# Editing a nanobody against an exosome protein

The target is an exosome protein from Candidatus Methanosuratincola, possibly a single domain of it: MISKVSMSLICHATEDPRKVEQALLNLLPEGMRGSAQIKYTIARGHHGNEIRVASLEEEGTRAKDAVDYMTKLLPPGDLLRLRDEIDRFFDSRSALFIRFEKQKAYAGSLRLSESDDIIRVKISLQLRKGEDTKSRLLEILSLA

The starting nanobody, numbered sequentially along its chain, is: EVQLVESGGGLVQAGGSLRLSCVASGINSEFDLLAWYRQPPGNERDWVATIWVRLTYYADSVKGRFTVSRDNAKNTLYLQMNSLEPEDTATYYCWDLDDKIWGQGTLVTVSS

The predicted pose of the binder on its target:
Amino acid sequence: MISKVSMSLICHATEDPRKVEQALLNLLPEGMRGSAQIKYTIARGHHGNEIRVASLEEEGTRAKDAVDYMTKLLPPGDLLRLRDEIDRFFDSRSALFIRFEKQKAYAGSLRLSESDDIIRVKISLQLRKGEDTKSRLLEILSLA
Amino acid sequence: EVQLVESGGGLVQAGGSLRLSCVASGINSEFDLLAWYRQPPGNERDWVATIWVRLTYYADSVKGRFTVSRDNAKNTLYLQMNSLEPEDTATYYCWDLDDKIWGQGTLVTVSS
Repeated sequence: MISKVSMSLICHATEDPRKVEQALLNLLPEGMRGSAQIKYTIARGHHGNEIRVASLEEEGTRAKDAVDYMTKLLPPGDLLRLRDEIDRFFDSRSALFIRFEKQKAYAGSLRLSESDDIIRVKISLQLRKGEDTKSRLLEILSLA
Repeated sequence: EVQLVESGGGLVQAGGSLRLSCVASGINSEFDLLAWYRQPPGNERDWVATIWVRLTYYADSVKGRFTVSRDNAKNTLYLQMNSLEPEDTATYYCWDLDDKIWGQGTLVTVSS
């Protein structure tokens, strides 16, 4: 069962925060965007340097709906890769970690990424003992 | 429950090197969003470095001398500190940006 989804990215000092926020919102079904709450975590040094992490969390049925929406947005090649290699995305601590192209998300499309400037998506699962098998993970994500 | 435990602090002479470790227990998936802070004696906690995926960010005062890295298999964040100076003397903390939790700290003392 999916309990929570957390989506986060770095908002660089040179980036428009509104575009960064739109990249996060584009991961949600349109009907959920108005109620979504984006939070910033800020790290600052002695000289006013700062790093901003923008994040958005959803729980329960909203988390499931968000994950379903993301899998609908992924092109067939990325879906096939996610299905075939799901164990590479799974952390044995009951979470899936997926990385998406940040700029593609801003533009309204979704692609798996191996780069560094990404949206990090953490999908928290409620698993019983022995439920961390590939086939069970695919079933929970509706990718079976 | 998530706990962060720093280690590797100690006394070192100026110009020396030291490697700090931060081990998470309970969960290890949040290490992509970890930071190092330090608190000099009698002062406020200052940001030192952050790691995001493979991107690293450093405060100007430590850039070029400190390197942050991680080993996800060991749930460990590292801070390699080279060319240490007396002003680097502080208690060093790791911090999990996602869960907003602190470790208990490890003391680094740099003598002249």

Every structure and binding outcome here is a computer prediction, and none has been measured.

## 1. Tyr57Gly and Tyr58Leu

In the binder's CDR2, Tyr57 rests against target Ile10, His12 and Ile51, while Tyr58 grazes target Asn49. Should we expect Tyr57Gly with Tyr58Leu to boost binding?

No, a steep decline is predicted, and no reliable pose emerges. Glycine probably leaves the target's isoleucines uncovered and loosens the backbone, though either edit could be responsible.

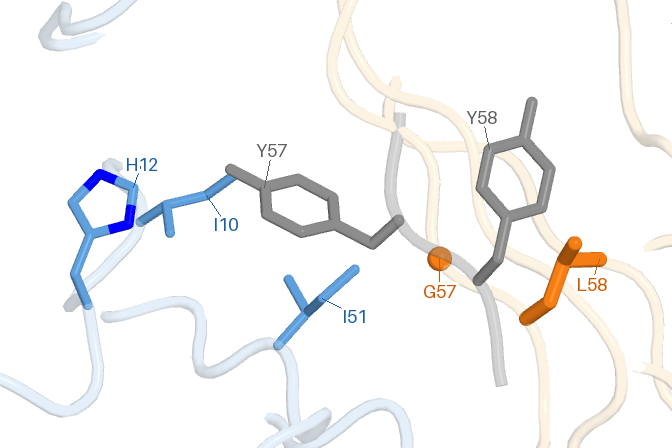
Tyr57Gly and Tyr58Leu near target Ile10, His12 and Ile51, with old side chains gray, new ones orange and target residues blue. Only one of the repeated predictions is pictured each time, with dashes for its possible hydrogen bonds; the description keeps to bonds found in a majority of the models.

## 2. Trp52Phe

Binder Trp52, in CDR2, lies across target Ser8, Leu9, Ile10, Ile118 and Arg120. Is complex formation favoured or disfavoured by Trp52Phe?

It is strongly favoured in the model, and this design becomes the incumbent. Phenylalanine keeps the same partners, while binder Val53 now reaches target Arg120 and binder Glu30 meets target Phe97. The smaller ring may let its neighbours settle closer to the target's strands.

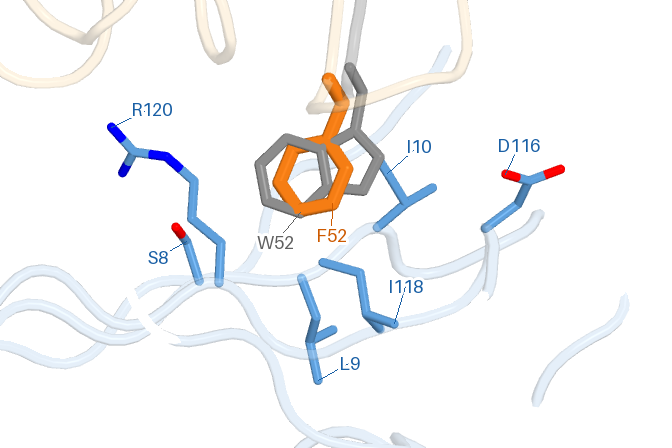
Trp52Phe beside target Ser8, Leu9, Ile10, Ile118 and Arg120.

## 3. Val53Glu and Ala59Gln

Binder Val53 touches target Arg99, Ile118 and Arg120, and Ala59, also in CDR2, skims target Gly45 and Asn49. Does the Val53Glu, Ala59Gln variant gain or lose affinity relative to the incumbent?

It loses predicted affinity. Glu53 forms salt bridges with those arginines and Gln59 meets target Gly45, but binder Asp32 gives up its bridge to target Arg99. The new acid may simply compete with an existing one.

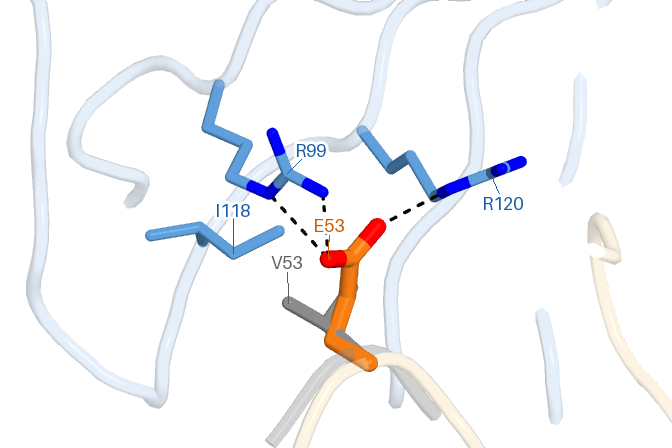
Val53Glu with target Arg99, Ile118 and Arg120.

## 4. Asn28Glu and Leu97Ser

The binder's CDR1 Asn28 brushes target Asp91 and Arg93, and its CDR3 Leu97 leans on target Thr41 and Val53. Would Asn28Glu with Leu97Ser be expected to strengthen binding?

No, expect a large decline, with no trustworthy placement of the binder. Serine removes a nonpolar contact and glutamate brings negative charge near target Asp91, so either could contribute.

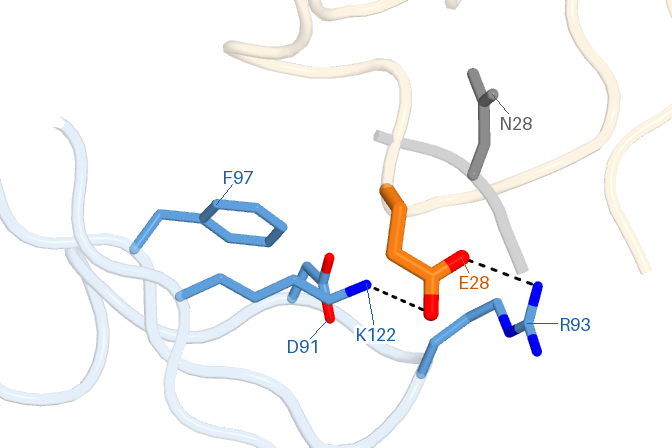
Asn28Glu near target Asp91, Arg93, Phe97 and Lys122.

## 5. Tyr57Leu and Lys100Arg

Binder Tyr57 covers target Ile10 and Ile51, whereas Lys100 in CDR3 has no lasting partner. Do Tyr57Leu and Lys100Arg favour or disfavour the complex?

They are predicted to disfavour it. Leu57 retains only target Ile51, Arg100 just grazes target Thr41, and binder Asp60 loses its hydrogen bond to target Asn49. Leucine may be too short to span the isoleucines.

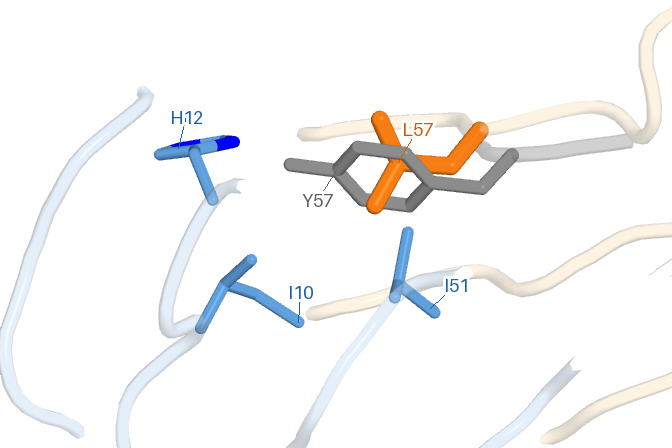
Tyr57Leu with target Ile10, His12 and Ile51.

## 6. Leu55Phe and Asp99Arg

The binder's CDR2 Leu55 sits against target Asp116, and its CDR3 Asp99 lightly touches target Lys122. Is affinity gained or lost with Leu55Phe and Asp99Arg?

Much is lost in the prediction, which finds no dependable pose. The ring may crowd the target's loop, or the arginine may be repelled by Lys122.

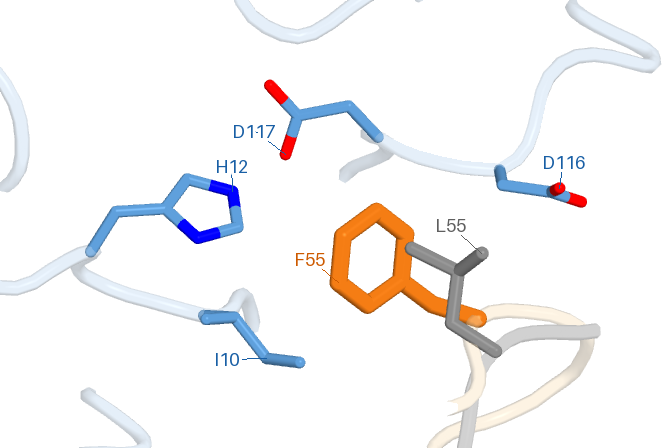
Leu55Phe near target Ile10, His12, Asp116 and Asp117.

## 7. Tyr57Phe and Leu97His

Binder Tyr57 contacts target Ile10 and Ile51, and binder Leu97 contacts target Thr41 and Val53. Should we expect a boost from Tyr57Phe with Leu97His?

No, predicted binding falls sharply. The pose shifts, Phe57 keeps only target Ile51, and His97 hydrogen-bonds to target Thr41 while leaving target Val53. That polar bond seems a poor trade for nonpolar packing, although the missing tyrosine hydroxyl may also matter.

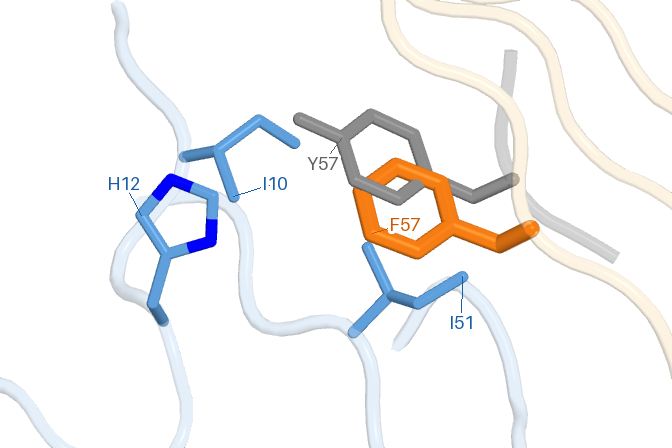
Tyr57Phe with target Ile10, His12 and Ile51.

## 8. Gly26Arg and Ser29Arg

In the binder's CDR1, the Gly26 backbone hydrogen-bonds to target Arg93, and Ser29 makes no steady contact. Is the complex favoured or disfavoured by Gly26Arg with Ser29Arg?

The model disfavours it. Arg29 hydrogen-bonds to the backbone of target Asp87, Arg88 and Phe90, but Arg26 loses the bond to target Arg93 and binder Glu30 leaves target Phe97. The new peripheral bonds apparently fail to repay the disturbance to the loop.

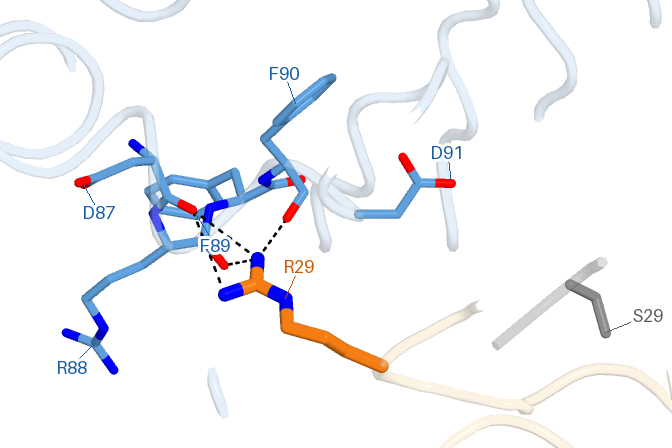
Ser29Arg near target Asp87, Arg88 and Phe90, with the old binder laid onto the new pose.

## 9. Glu30Asn and Leu97Phe

The binder's CDR1 Glu30 touches target Phe97 and lies near the similarly charged target Asp91, while binder Leu97 meets target Thr41 and Val53. Does the Glu30Asn, Leu97Phe variant gain or lose affinity?

It gains predicted affinity and becomes the incumbent. Asn30 keeps its contact without the charge conflict, and the new ring extends to target Ser55. In the framework, binder Asp46 and Trp47 gain hydrogen bonds to target His46 and the Arg44 backbone, respectively. Less repulsion and broader packing are both plausible causes.

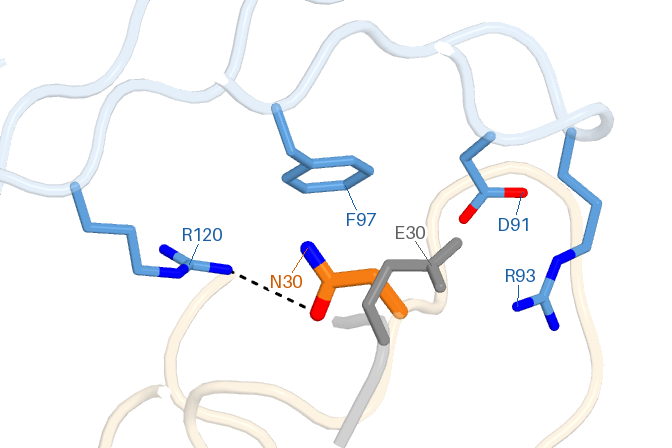
Glu30Asn with target Asp91, Arg93, Phe97 and Arg120.

## 10. Gly26Tyr and Asp32Gln

Binder Gly26 now only skims target Arg93, while Asp32, also in CDR1, forms salt bridges with target Arg99 and Arg120. Is binding likely to improve with Gly26Tyr and Asp32Gln?

No, expect a large drop. Tyr26 settles against target Arg93, but Gln32 makes only faint contact with target Phe97 and Arg120. Losing the charge pairing is the likelier cause, since an amide cannot balance the arginines.

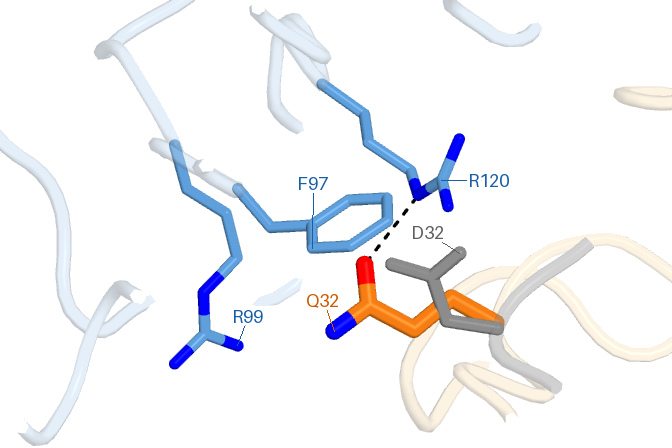
Asp32Gln with target Phe97, Arg99 and Arg120.

## 11. Asp98Gly

From CDR3, binder Asp98 makes salt bridges to target Arg120 and Lys122. Does Asp98Gly favour or disfavour complex formation?

It strongly disfavours the modelled complex. Glycine only brushes target Glu57 and Arg120, and binder Phe97 slips off target Ser55. This lone edit suggests that the aspartate anchors CDR3 to the target's basic patch, though added flexibility could also hurt.

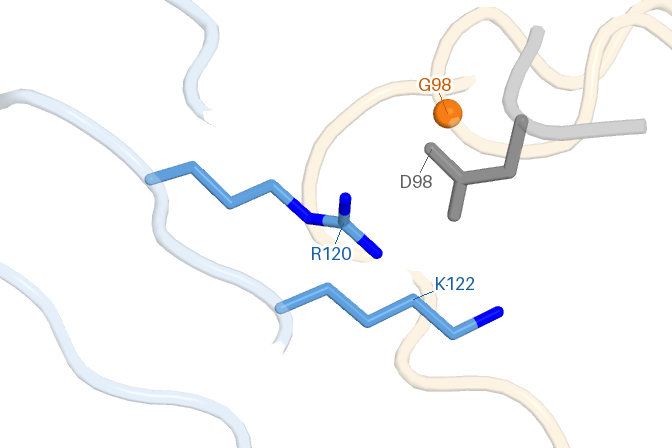
Asp98Gly with target Arg120 and Lys122.

## 12. Asp32Thr

Binder Asp32 pairs with target Arg99 and Arg120. With Asp32Thr alone, is affinity gained or lost?

The predicted loss is large. Threonine hydrogen-bonds to target Arg120, but the salt bridges are gone. Together with the glutamine variant, this suggests that the position needs negative charge and that polarity is not enough.

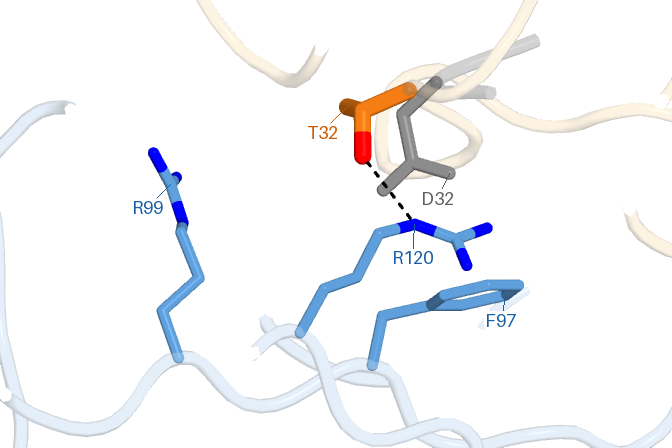
Asp32Thr with target Phe97, Arg99 and Arg120.

## 13. Leu33Val and Leu34Ala

In the binder's CDR1, Leu33 presses against target Arg120, and Leu34 has no steady target contact. Should we expect Leu33Val with Leu34Ala to boost binding?

Yes, a boost is predicted, and this design becomes the incumbent. Val33 still meets target Arg120, and Ala34 stays out of contact. Binder Phe52 trades target Ile118 for target Val53, and binder Phe97 trades target Ser55 for Ser8. The smaller side chains may let these rings reseat, though neither edit can be credited alone.

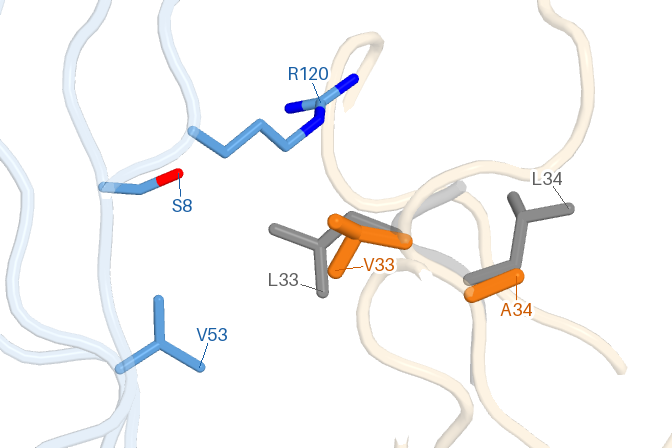
Leu33Val and Leu34Ala near target Ser8, Val53 and Arg120.

## 14. Phe52Leu

Binder Phe52 nestles among target Leu9, Ile10, Val53 and Arg120. Is the complex favoured or disfavoured by Phe52Leu?

It is heavily disfavoured in the prediction, and no credible pose remains. Since tryptophan also fares far worse than phenylalanine, the site seems to suit a flat ring of moderate size, beyond simply wanting something hydrophobic.

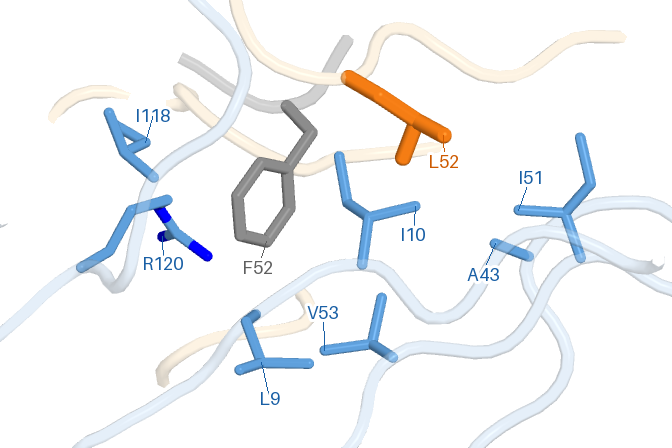
Phe52Leu with target Leu9, Ile10, Val53 and Arg120.

## 15. Arg54Tyr and Tyr57Met

The binder's CDR2 Arg54, though near positive target Arg99, bridges to target Asp116 and hydrogen-bonds to the backbone of target Glu114 and Ser115. Binder Tyr57 covers target Ile10 and Ile51. Does the Arg54Tyr, Tyr57Met variant gain or lose affinity?

It loses a great deal of predicted affinity. Tyr54 lies against target Arg99 and Asp116 without the polar bonds. Met57 keeps the isoleucines, but binder Thr50 leaves target Ile51 and binder Tyr58 loses its backbone bond to target Asn49. Releasing the target's acidic loop probably hurts, and methionine may add to the cost.

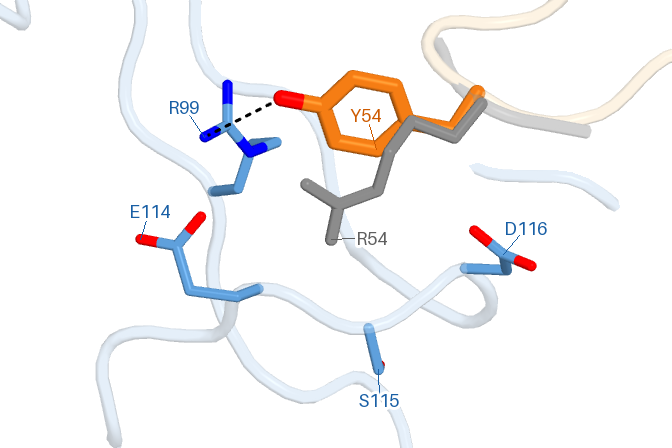
Arg54Tyr with target Arg99, Glu114, Ser115 and Asp116.

## 16. Asp99Asn

In the incumbent, binder Asp99 has no lasting contact with the target. Would Asp99Asn be expected to help binding?

No, expect a decline. Asparagine likewise finds no partner, while binder Phe97 loses target Thr41 and binder Trp95 picks it up. The contacts do not clearly explain the result, but the charge may act at a distance or help shape CDR3.

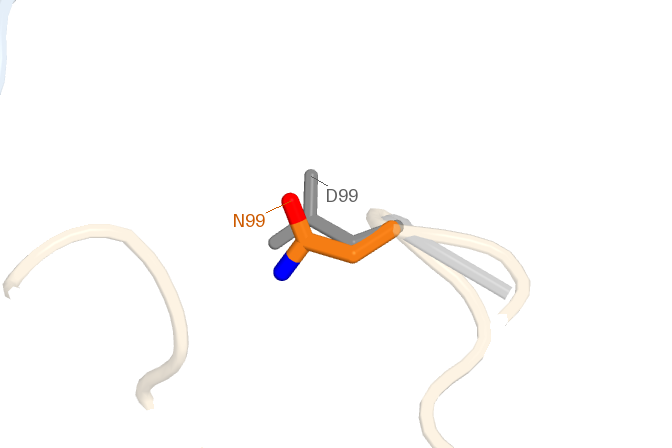
Asp99Asn, with no target residue close enough to be drawn.

## 17. Asn28Trp

Binder Asn28 grazes target Asp91, Arg93 and Ser94. Does Asn28Trp favour or disfavour complex formation?

Neither, as predicted binding is about the same, and the incumbent stays. Tryptophan merely brushes target Arg93, so this edge position probably has room for bulk but little use for it.

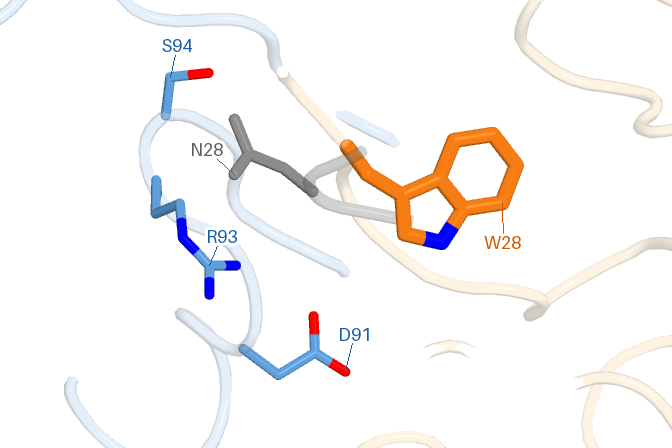
Asn28Trp with target Asp91, Arg93 and Ser94.

## 18. Tyr57Phe and Phe97Leu

Binder Tyr57 rests on target Ile10 and Ile51, and binder Phe97 on target Ser8, Thr41 and Val53. Is affinity gained or lost with Tyr57Phe and Phe97Leu?

It is predicted to be lost. Phe57 keeps the isoleucines, but Leu97 hardly reaches target Thr41 and Val53, and binder Asp32 loses its bridge to target Arg99. Thinner packing at binder position 97 would fit design 9, although the lost hydroxyl remains a possible cause.

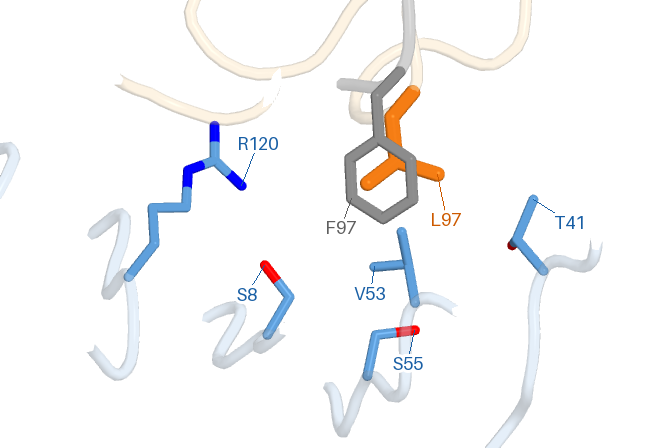
Phe97Leu with target Ser8, Thr41, Val53, Ser55 and Arg120.

## What the target wants

The best overall is design 13, which carries Glu30Asn, Leu33Val, Leu34Ala, Trp52Phe and Leu97Phe. It has a confidently modelled interface and is predicted to bind far better than the start.

Its sequence is: EVQLVESGGGLVQAGGSLRLSCVASGINSNFDVAAWYRQPPGNERDWVATIFVRLTYYADSVKGRFTVSRDNAKNTLYLQMNSLEPEDTATYYCWDFDDKIWGQGTLVTVSS

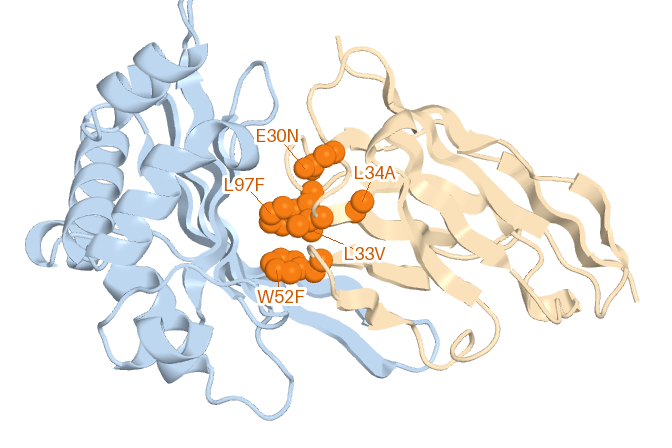
The final complex, with the target pale blue, the binder pale orange and side chains that differ from the start as orange spheres.

The predictions favour aromatic cover over the target's strands. The clearest case is phenylalanine at binder position 52, against target Leu9, Ile10, Val53 and Arg120. Binder Phe97 over target Ser8, Thr41 and Val53, and binder Tyr57 over target Ile10 and Ile51, also appear preferred, though they are only ever edited in pairs. Compact binder Val33 and Ala34 seem to help the rings fit.

They also favour matched charges: aspartates at binder positions 32 and 98 for the basic patch of target Arg99, Arg120 and Lys122, and probably binder Arg54 for the target's Glu114 to Asp116 loop. Binder Asp46, Trp47 and Asp60, never edited, add framework contacts along target Ala43 to Ile51.

The modelled outcomes argue against neutralising binder Asp32, Asp98 or Asp99, and against a larger or non-aromatic residue at binder position 52. More tentatively, they discourage polar residues at binder position 97 and an extra acid at 53. New contacts at the rim do not appear to make up for losing central ones.